# Mutating a minibinder against PTS mannose transporter subunit IIAB

The target was PTS mannose transporter subunit IIAB.

Target sequence: MAIIATRIDGRLIHGQVANLWTTKLNIGRIMVIDDAVAQNDIEKQGLKLACPPGVKLSILPIEKAANNIKEGKYDSQRLLIVARRPENFLRLVEYGVELPELNVGNMSQTPETRSVTRSINVVDKDIADFDALAAKGVKLFAQMVPGDSPKDFMPLLDKVR

Starting binder: VTLPPMTPAELPSDIERIKGAGLSLATVRELIRFFEERRAAYGPDPHEDRILRVLLYLEREYERQ

The predicted pose of the binder on its target:
């Protein structure tokens, strides 16, 4: 199976954290799924510079990412899929990609967010999208770095409803 | 916050990797803004700060030509 891990990260590629995950899981390719980033040449170049050495990078619109995965284009590779928000993964699932689990790693704080943990900050739209993912059978867990014990995410989310 | 440009002696492998990308001055300036905006939004990151310092070095080298 091509997909080794799926992770929400507000920075998309968070330097040292991305390196820890790619090393621990022997990842060959990070795939960023984001319609806006996929259309932004400078942002793509910046993310390419930030990507860990020895790891390939794909930055794709969400539907194209789903179609490429379903067509088997990455079947010989170990793939980490990253996005900023639960919506991106919900859309990936709606396009027919099976996701047994999703790591809620980091979601950035803004004046509009409520904190689920110090590193995970959400608005009401995120909560609805997490509920939709859970309803589709995706197991949501929170783990910032591989050395942490994973925690079930939905009980944490209940604290900010 | 201002970061100093990287000196040639500090991190030669980072300079070689980014210089090997063949970036135009215009692209270097856009990437400086990209990393500065990330730094403002998400806080400093040691890896990205090294990249930003290399980009600032490249900007200065272009301006000397």
């Amino acid at each position: 199976m091509a997909i080794i891990a799926t992770r929400i990260d507000g920075r998309l590629i968070h330097g040292q954290v991305a390196n820890l995950w790619t090393t621990k899981l022997n990842i060959g390719r990070i795939m960023v799924i984001d319609d806006a980033v996929a259309q932004n040449d400078i942002e793509k170049q910046g993310l390419k510079l930030a990507c860990p050495p020895g790891v390939k990078l794909s930055i794709l619109p969400i539907e194209k990412a789903a179609n490429n995965i379903k067509e088997g284009k990455y079947d010989s590779q170990r793939l980490l899929i990253v996005a900023r928000r639960p919506e991106n993964f919900l859309r990936l699932v709606e396009y027919g990609v099976e996701l047994p689990e999703l790591n809620v790693g980091n979601m950035s704080q803004t004046p509009e967010t409520r904190s689920v943990t110090r590193s995970i900050n959400v608005v009401d739209k995120d909560i609805a999208d997490f509920d939709a993912l859970a309803a589709k059978g995706v197991k949501l867990f929170a783990q910032m770095v591989p050395g942490d014990s994973p925690k079930d995410f939905m009980p944490l989310l209940d604290k900010v409803r | 916050v201002t970061l100093p440009p990287m000196t040639p002696a500090e991190l030669p492998s980072d300079i070689e990797r980014i210089k090997g990308a063949g970036l135009s001055l215009a692209t270097v300036r856009e990437l400086i803004r990209f990393f500065e905006e990330r730094r403002a939004a998400y806080g400093p990151d040691p890896h990205e700060d090294r990249i930003l310092r290399v980009l600032l070095y490249l900007e200065r080298e272009y301006e000397r030509q």

Every structure here was computed, so each effect on binding is a prediction rather than a measurement.

## 1. Tyr42Ala and Gly43Asn

Tyr42Ala with Gly43Asn left predicted binding about the same, and neither was kept. At the end of the binder's second helix, alanine still lay against target Arg11, as tyrosine had, while loop position 43 continued to graze it. Binder Asp45 and Glu48 picked up contacts with target Gly15, which may have offset removing the ring.

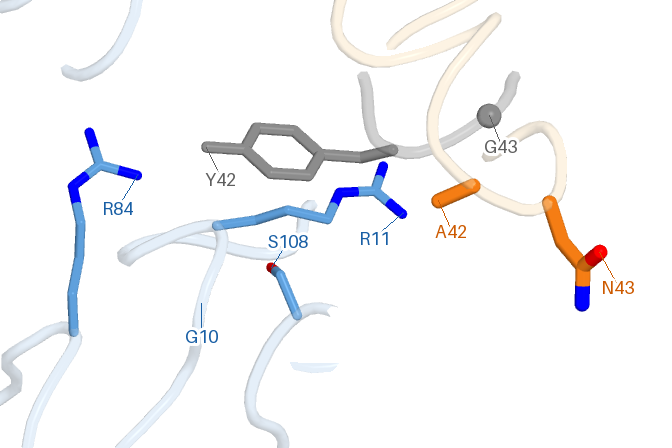
Tyr42Ala and Gly43Asn near target Arg11, Arg84 and Ser108, with old side chains gray, new ones orange and target residues blue. Only one of the repeated predictions is pictured each time, with dashes for its possible hydrogen bonds; the description keeps to bonds found in a majority of the models.

## 2. Glu10Gln, Phe35Tyr and Tyr42His

Glu10Gln, Phe35Tyr and Tyr42His gave a predicted gain, and all were carried forward. In helix 2, Tyr35 gave up phenylalanine's contact with target Leu49 but hydrogen-bonded to the backbone of target Gly46. His42 stayed against target Arg11, and the binder backbone at 42 and 43 now hydrogen-bonded to that arginine. Loop position 10 had no lasting contact before or after. The new hydrogen bonds plausibly helped, though no single mutation can be credited.

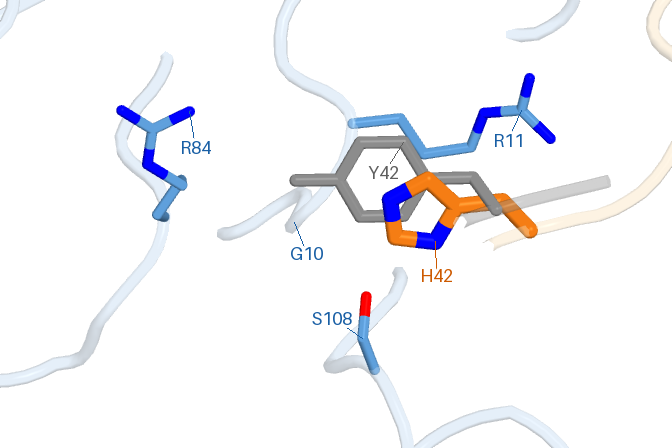
Tyr42His beside target Gly10, Arg11, Arg84 and Ser108.

## 3. Arg17Trp, Leu31Trp and Arg38Gln

Combining Arg17Trp, Leu31Trp and Arg38Gln caused a large predicted loss against the best design so far, and the mutant could not be placed reliably on the target. Previously, binder Arg17 in helix 1 and Arg38 in helix 2 had hydrogen-bonded to the target backbone at Leu49 and Arg11, respectively, while binder Leu31 rested on target Gln45. Broken hydrogen bonds or crowding by tryptophan could have been responsible.

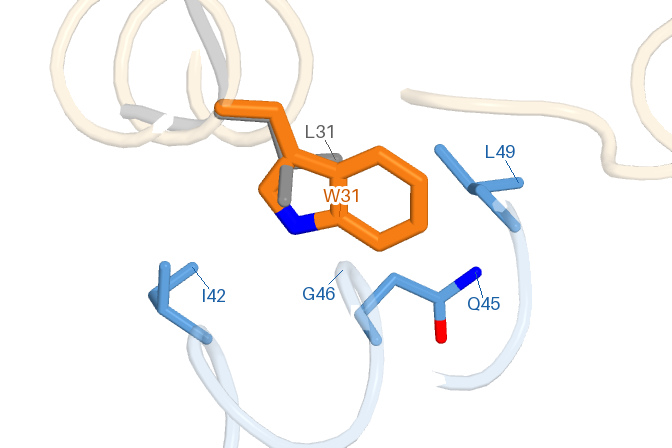
Leu31Trp, laid onto the earlier design's pose, near target Ile42, Gln45, Gly46 and Leu49.

## 4. Arg17Glu and Ile51Trp

Arg17Glu and Ile51Trp produced a large predicted loss, leaving the binding position uncertain. Glutamate's side chain cannot donate a hydrogen bond to the backbone of target Leu49 as arginine can. In helix 3, binder Ile51 had fitted against target Leu49 and Ala50, a nonpolar patch where tryptophan may have been too bulky.

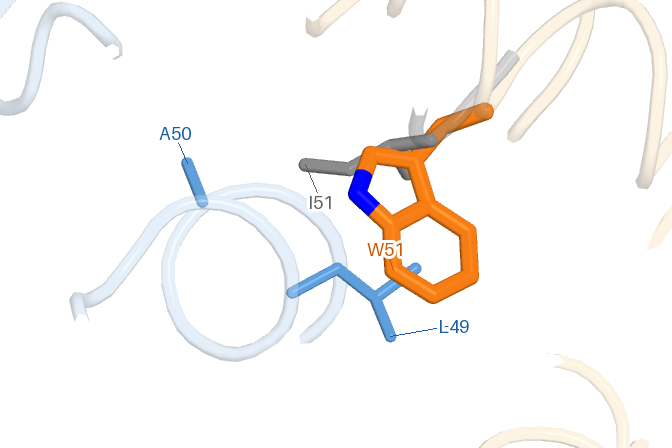
Ile51Trp with target Leu49 and Ala50.

## 5. Leu31Met and Phe34Leu

The helix 2 mutations Leu31Met and Phe34Leu brought a large predicted loss. Methionine preserved leucine's contact with target Gln45 and also reached Leu49. Binder Phe34, however, had covered target Glu43 and Gly46, whereas Leu34 only brushed target Ile42 and Glu43. Glycine leaves a helix's backbone exposed, and a flat ring probably suited that surface better than a branched side chain.

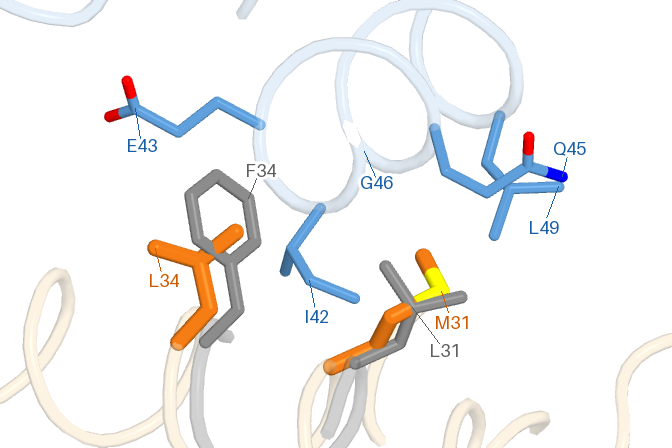
Leu31Met and Phe34Leu beside target Ile42, Glu43, Gln45, Gly46 and Leu49.

## 6. Phe34Tyr and Pro46Ala

Phe34Tyr with Pro46Ala yielded a predicted gain, making this mutant the best design so far and the parent of those that followed. Tyrosine covered target Glu43 and Gly46 just as phenylalanine had, and binder position 46, at the start of helix 3, made no persistent target contact as either residue. These contacts did not explain the gain.

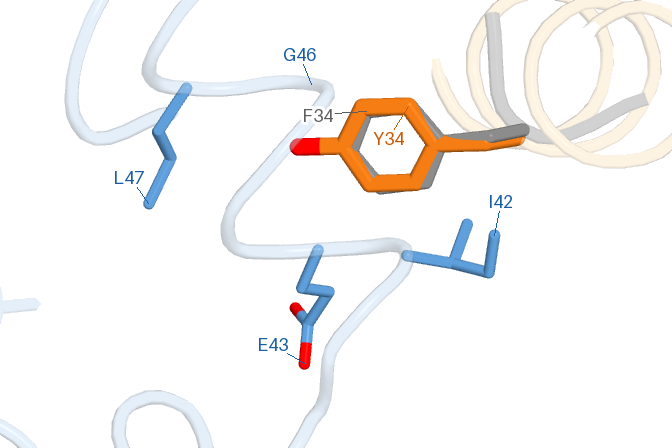
Phe34Tyr near target Ile42, Glu43, Gly46 and Leu47.

## 7. Leu31Thr, Tyr34Thr and Arg38Val

Leu31Thr, Tyr34Thr and Arg38Val led to a large predicted loss, with no dependable model of the complex. The original residues had formed a stripe along binder helix 2 that met target Gln45, Glu43, Gly46 and Arg11. All the replacements were short and branched at the beta carbon, so they may have both fallen short of the target and weakened the helix.

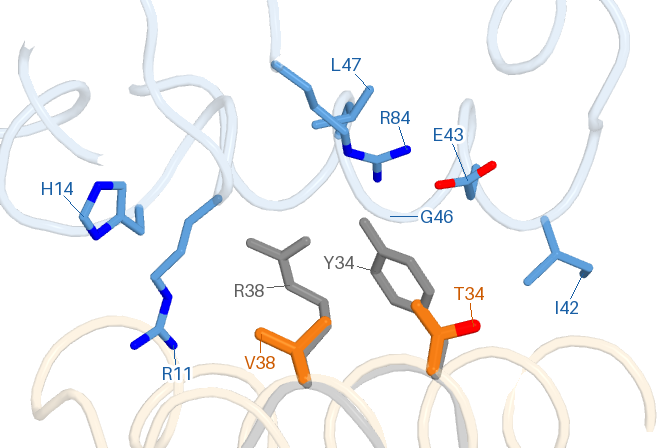
Arg38Val and Tyr34Thr, superimposed on the earlier design's pose, with target Arg11, Glu43, Gly46 and Arg84.

## 8. Tyr34Lys and Pro44Gln

For Tyr34Lys with Pro44Gln, the predicted loss was large. Lys34 touched target Ile42 instead of Glu43 and Gly46, and neighboring binder Tyr35 no longer nestled against target Gly46. Loop position 44 skimmed target Arg11 either way, making the missing ring the likelier cause. Despite its positive charge, lysine formed no salt bridge with target Glu43.

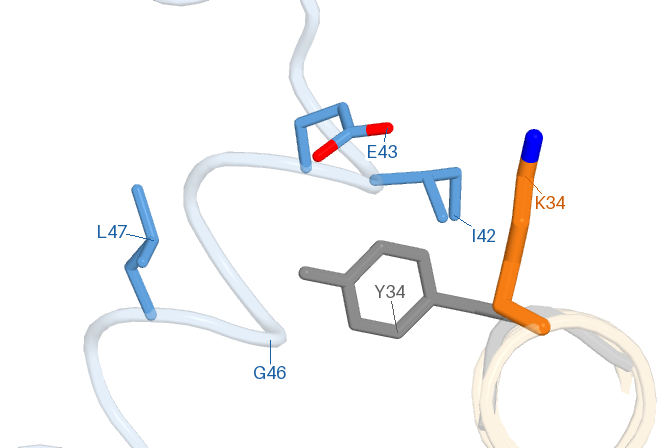
Tyr34Lys alongside target Ile42, Glu43, Gly46 and Leu47.

## 9. Glu48Ile and Arg50Ile

In helix 3, Glu48Ile and Arg50Ile resulted in a predicted loss. Ile48 retained glutamate's contact with target His14 but could not replace its salt bridge to target Arg11, and binder Gly43 lost its hydrogen bond to the same arginine. Binder position 50 had no regular partner on the target in either form, which suggested that removing the negative charge mattered more.

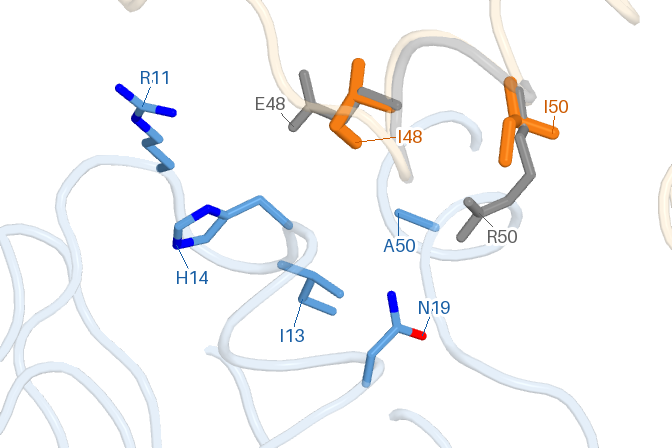
Glu48Ile and Arg50Ile with target Arg11, Ile13, His14, Asn19 and Ala50.

## 10. Tyr34Trp and His42Arg

Tyr34Trp and His42Arg made little difference to predicted binding and were not adopted. Tryptophan covered target Glu43 and Gly46, like tyrosine, and extended to Ile42 and Leu47. Arg42 maintained histidine's contact with target Arg11 and hydrogen bond to target Ser108, but lost the backbone hydrogen bond to Arg11. Position 34 apparently had room for a larger ring, although opposing effects may have canceled.

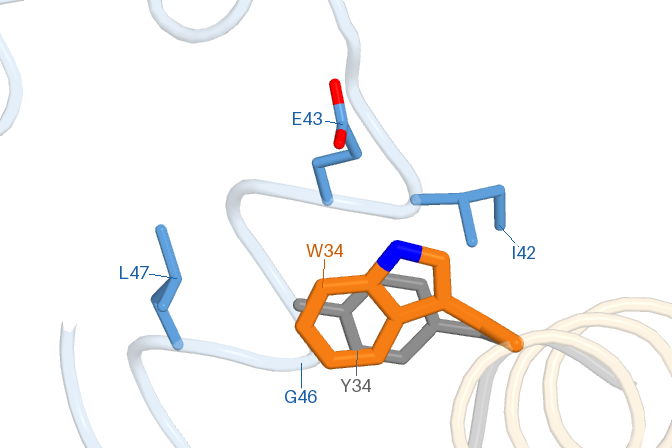
Tyr34Trp next to target Ile42, Glu43, Gly46 and Leu47.

## 11. His42Asn, Gly43Trp and Ile51Met

The mutant carrying His42Asn, Gly43Trp and Ile51Met showed a large predicted loss. Asn42 still touched target Arg11 but lacked histidine's hydrogen bonds to it and to Ser108. Trp43 preserved the loop's backbone bond to target Arg11 and reached Arg118. Met51 held target Leu49 but let go of Ala50, and binder Arg17 lost its bond to target Leu49. The damage may therefore have been spread across both patches.

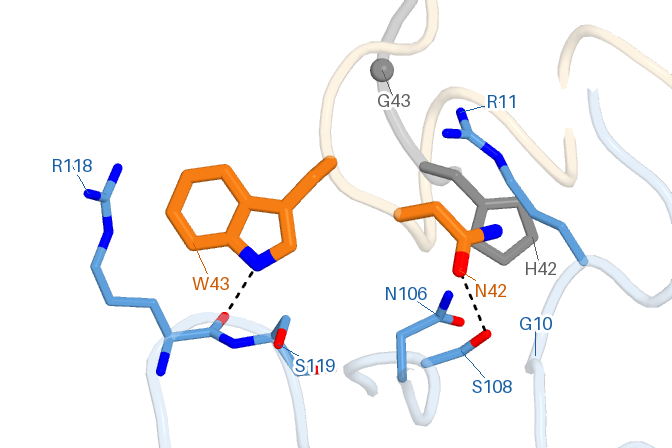
His42Asn and Gly43Trp near target Arg11, Ser108 and Arg118.

## 12. Glu30Ala, Leu31Lys and Asp45Leu

Glu30Ala, Leu31Lys and Asp45Leu gave a large predicted loss, and no trustworthy binding arrangement emerged. Binder Glu30 and Leu31 had leaned on target Ile42 and Gln45, respectively. In the binder's loop, Asp45 had sat against target Arg11 and His14 and hydrogen-bonded to the backbone of Gly15. Leucine's side chain cannot make that bond, one of several possible causes.

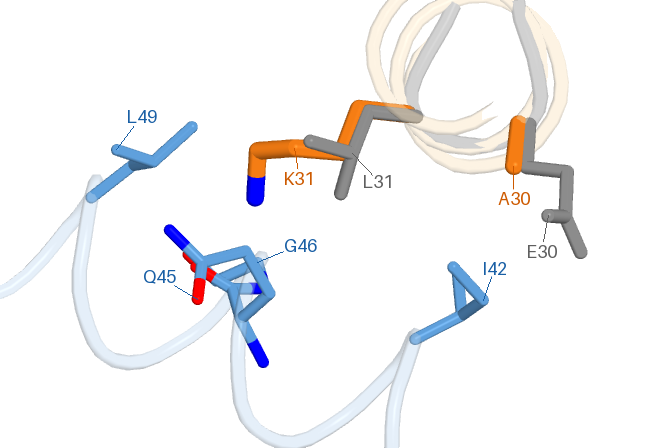
Leu31Lys and Glu30Ala, placed on the earlier design's pose, near target Ile42, Gln45, Gly46 and Leu49.

## 13. Tyr35Phe, His42Arg and Glu48Asp

With Tyr35Phe, His42Arg and Glu48Asp came a large predicted loss. Phe35 touched target Leu49 but, lacking the hydroxyl, lost the hydrogen bond to Gly46. The shorter Asp48 kept the salt bridge to target Arg11, yet neither it nor binder His47 still rested on target His14. Arg42 retained histidine's contacts and added target Gly10, while bringing positive charge close to Arg11. Repulsion or the lost contacts may have outweighed the additions.

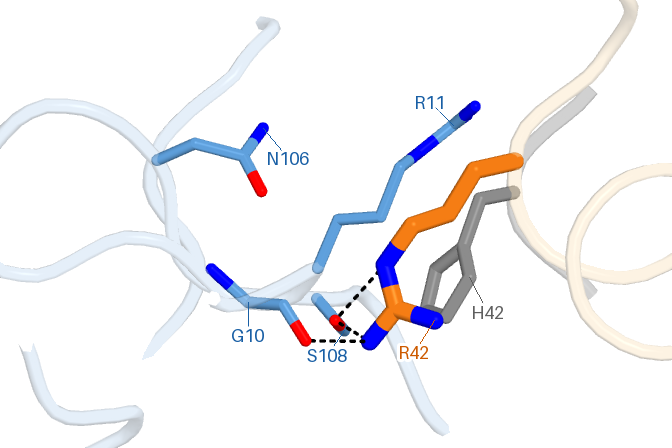
His42Arg beside target Gly10, Arg11, Asn106 and Ser108.

## 14. Leu23Thr and Asp45Thr

The loop mutations Leu23Thr and Asp45Thr produced a large predicted loss. Thr23 lost leucine's contact with target Gln45. Thr45 only grazed target Arg11 and His14, without aspartate's hydrogen bond to Gly15. Binder His47 and Glu48 also came away from target His14, suggesting that Asp45 had helped seat the start of helix 3.

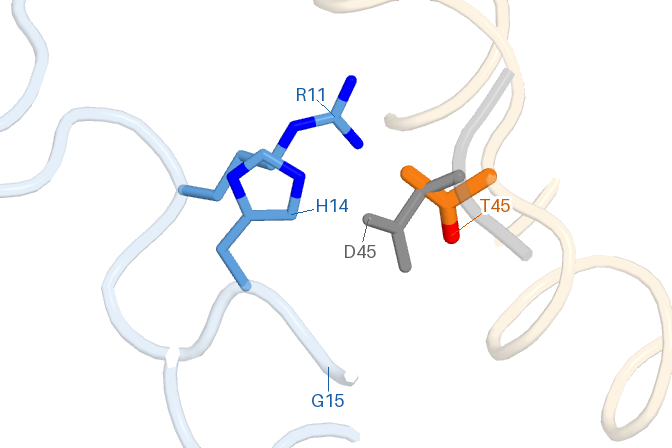
Asp45Thr with target Arg11, His14 and Gly15.

## 15. Glu30Arg and Asp45Pro

Pairing Glu30Arg with Asp45Pro caused a large predicted loss and left the binder's placement unresolved. Arginine reversed the charge of the residue that had touched target Ile42. Proline removed the carboxylate beside target Arg11 and Gly15 and, with its restricted backbone, may also have reshaped the loop.

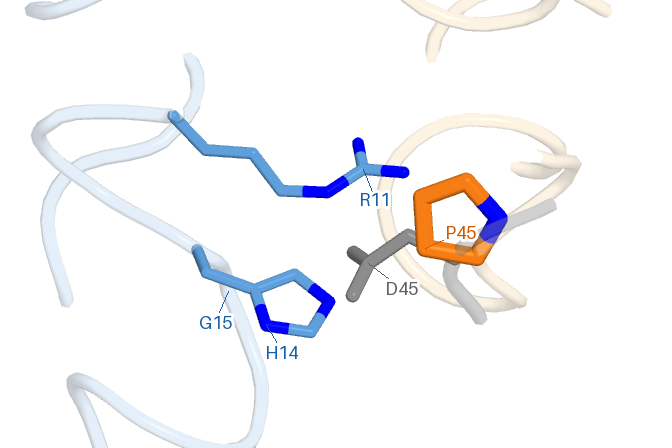
Asp45Pro near target Arg11, His14 and Gly15.

## 16. Tyr34His and Tyr35Leu

After Tyr34His and Tyr35Leu, predicted binding was essentially unchanged, and the best design so far stood. His34 stayed on target Glu43 but traded Gly46 for Ile42. Leu35 lost tyrosine's hydrogen bond to target Gly46 and made no lasting contact, while binder Leu55 reached target Leu49, perhaps compensating. That hydrogen bond thus appeared dispensable in this setting.

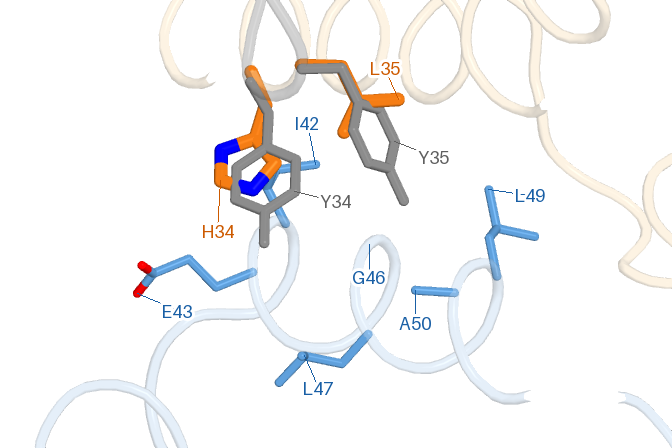
Tyr34His and Tyr35Leu beside target Ile42, Glu43, Gly46 and Leu49.

## 17. Leu23Gly, Tyr34Glu and Asp45Leu

Leu23Gly, Tyr34Glu and Asp45Leu brought a large predicted loss, with no reliable fit to the target. Glycine removed the side chain that had met target Gln45, glutamate replaced a ring with a negative charge near target Glu43, and leucine lacked aspartate's means of bonding to target Gly15. Any of these could have contributed.

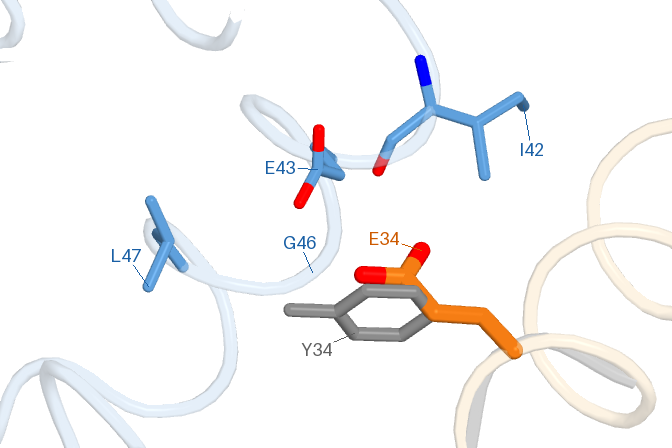
Tyr34Glu, overlaid on the earlier design's pose, with target Ile42, Glu43, Gly46 and Leu47.

## The resulting design

Mutant 6 was the best overall, a large predicted gain over the start with a confidently modeled interface. It carried Glu10Gln, Phe34Tyr, Phe35Tyr, Tyr42His and Pro46Ala.

Final sequence: VTLPPMTPAQLPSDIERIKGAGLSLATVRELIRYYEERRAAHGPDAHEDRILRVLLYLEREYERQ

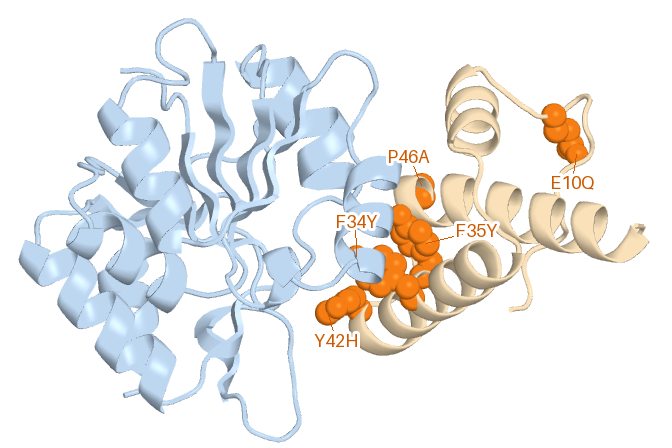
The final complex, with the target pale blue, the binder pale orange and side chains that differ from the start as orange spheres.

## What the predictions favored

Along the target helix from Ile42 to Ala50, the predictions favored an aromatic ring at binder position 34. Phenylalanine, tyrosine, tryptophan and histidine were all accommodated, whereas leucine, threonine, lysine and glutamate appeared only in large predicted losses. Nonpolar binder residues Ile18, Leu23, Leu31 and Ile51 covered target Gln45, Leu49 and Ala50. Binder Arg17 and Tyr35 added hydrogen bonds to the target backbone, although Tyr35 could be replaced in one combination.

Around target Arg11, His14 and Gly15, the predictions favored polar partners. These were binder Asp45 for the Gly15 backbone, Glu48 for a salt bridge to Arg11 with enough reach to touch His14, and Arg38 and the backbone at 42 and 43 for hydrogen bonds to Arg11. Histidine suited binder position 42, though it was not the only residue tolerated, and binder His47 spanned both target patches.

The changes to avoid, on these predictions, were removing the ring at binder position 34, removing the acids at 45 and 48, and replacing Leu31 or Ile51, even with other hydrophobic residues. Because every mutant combined mutations, each of these preferences remained an inference.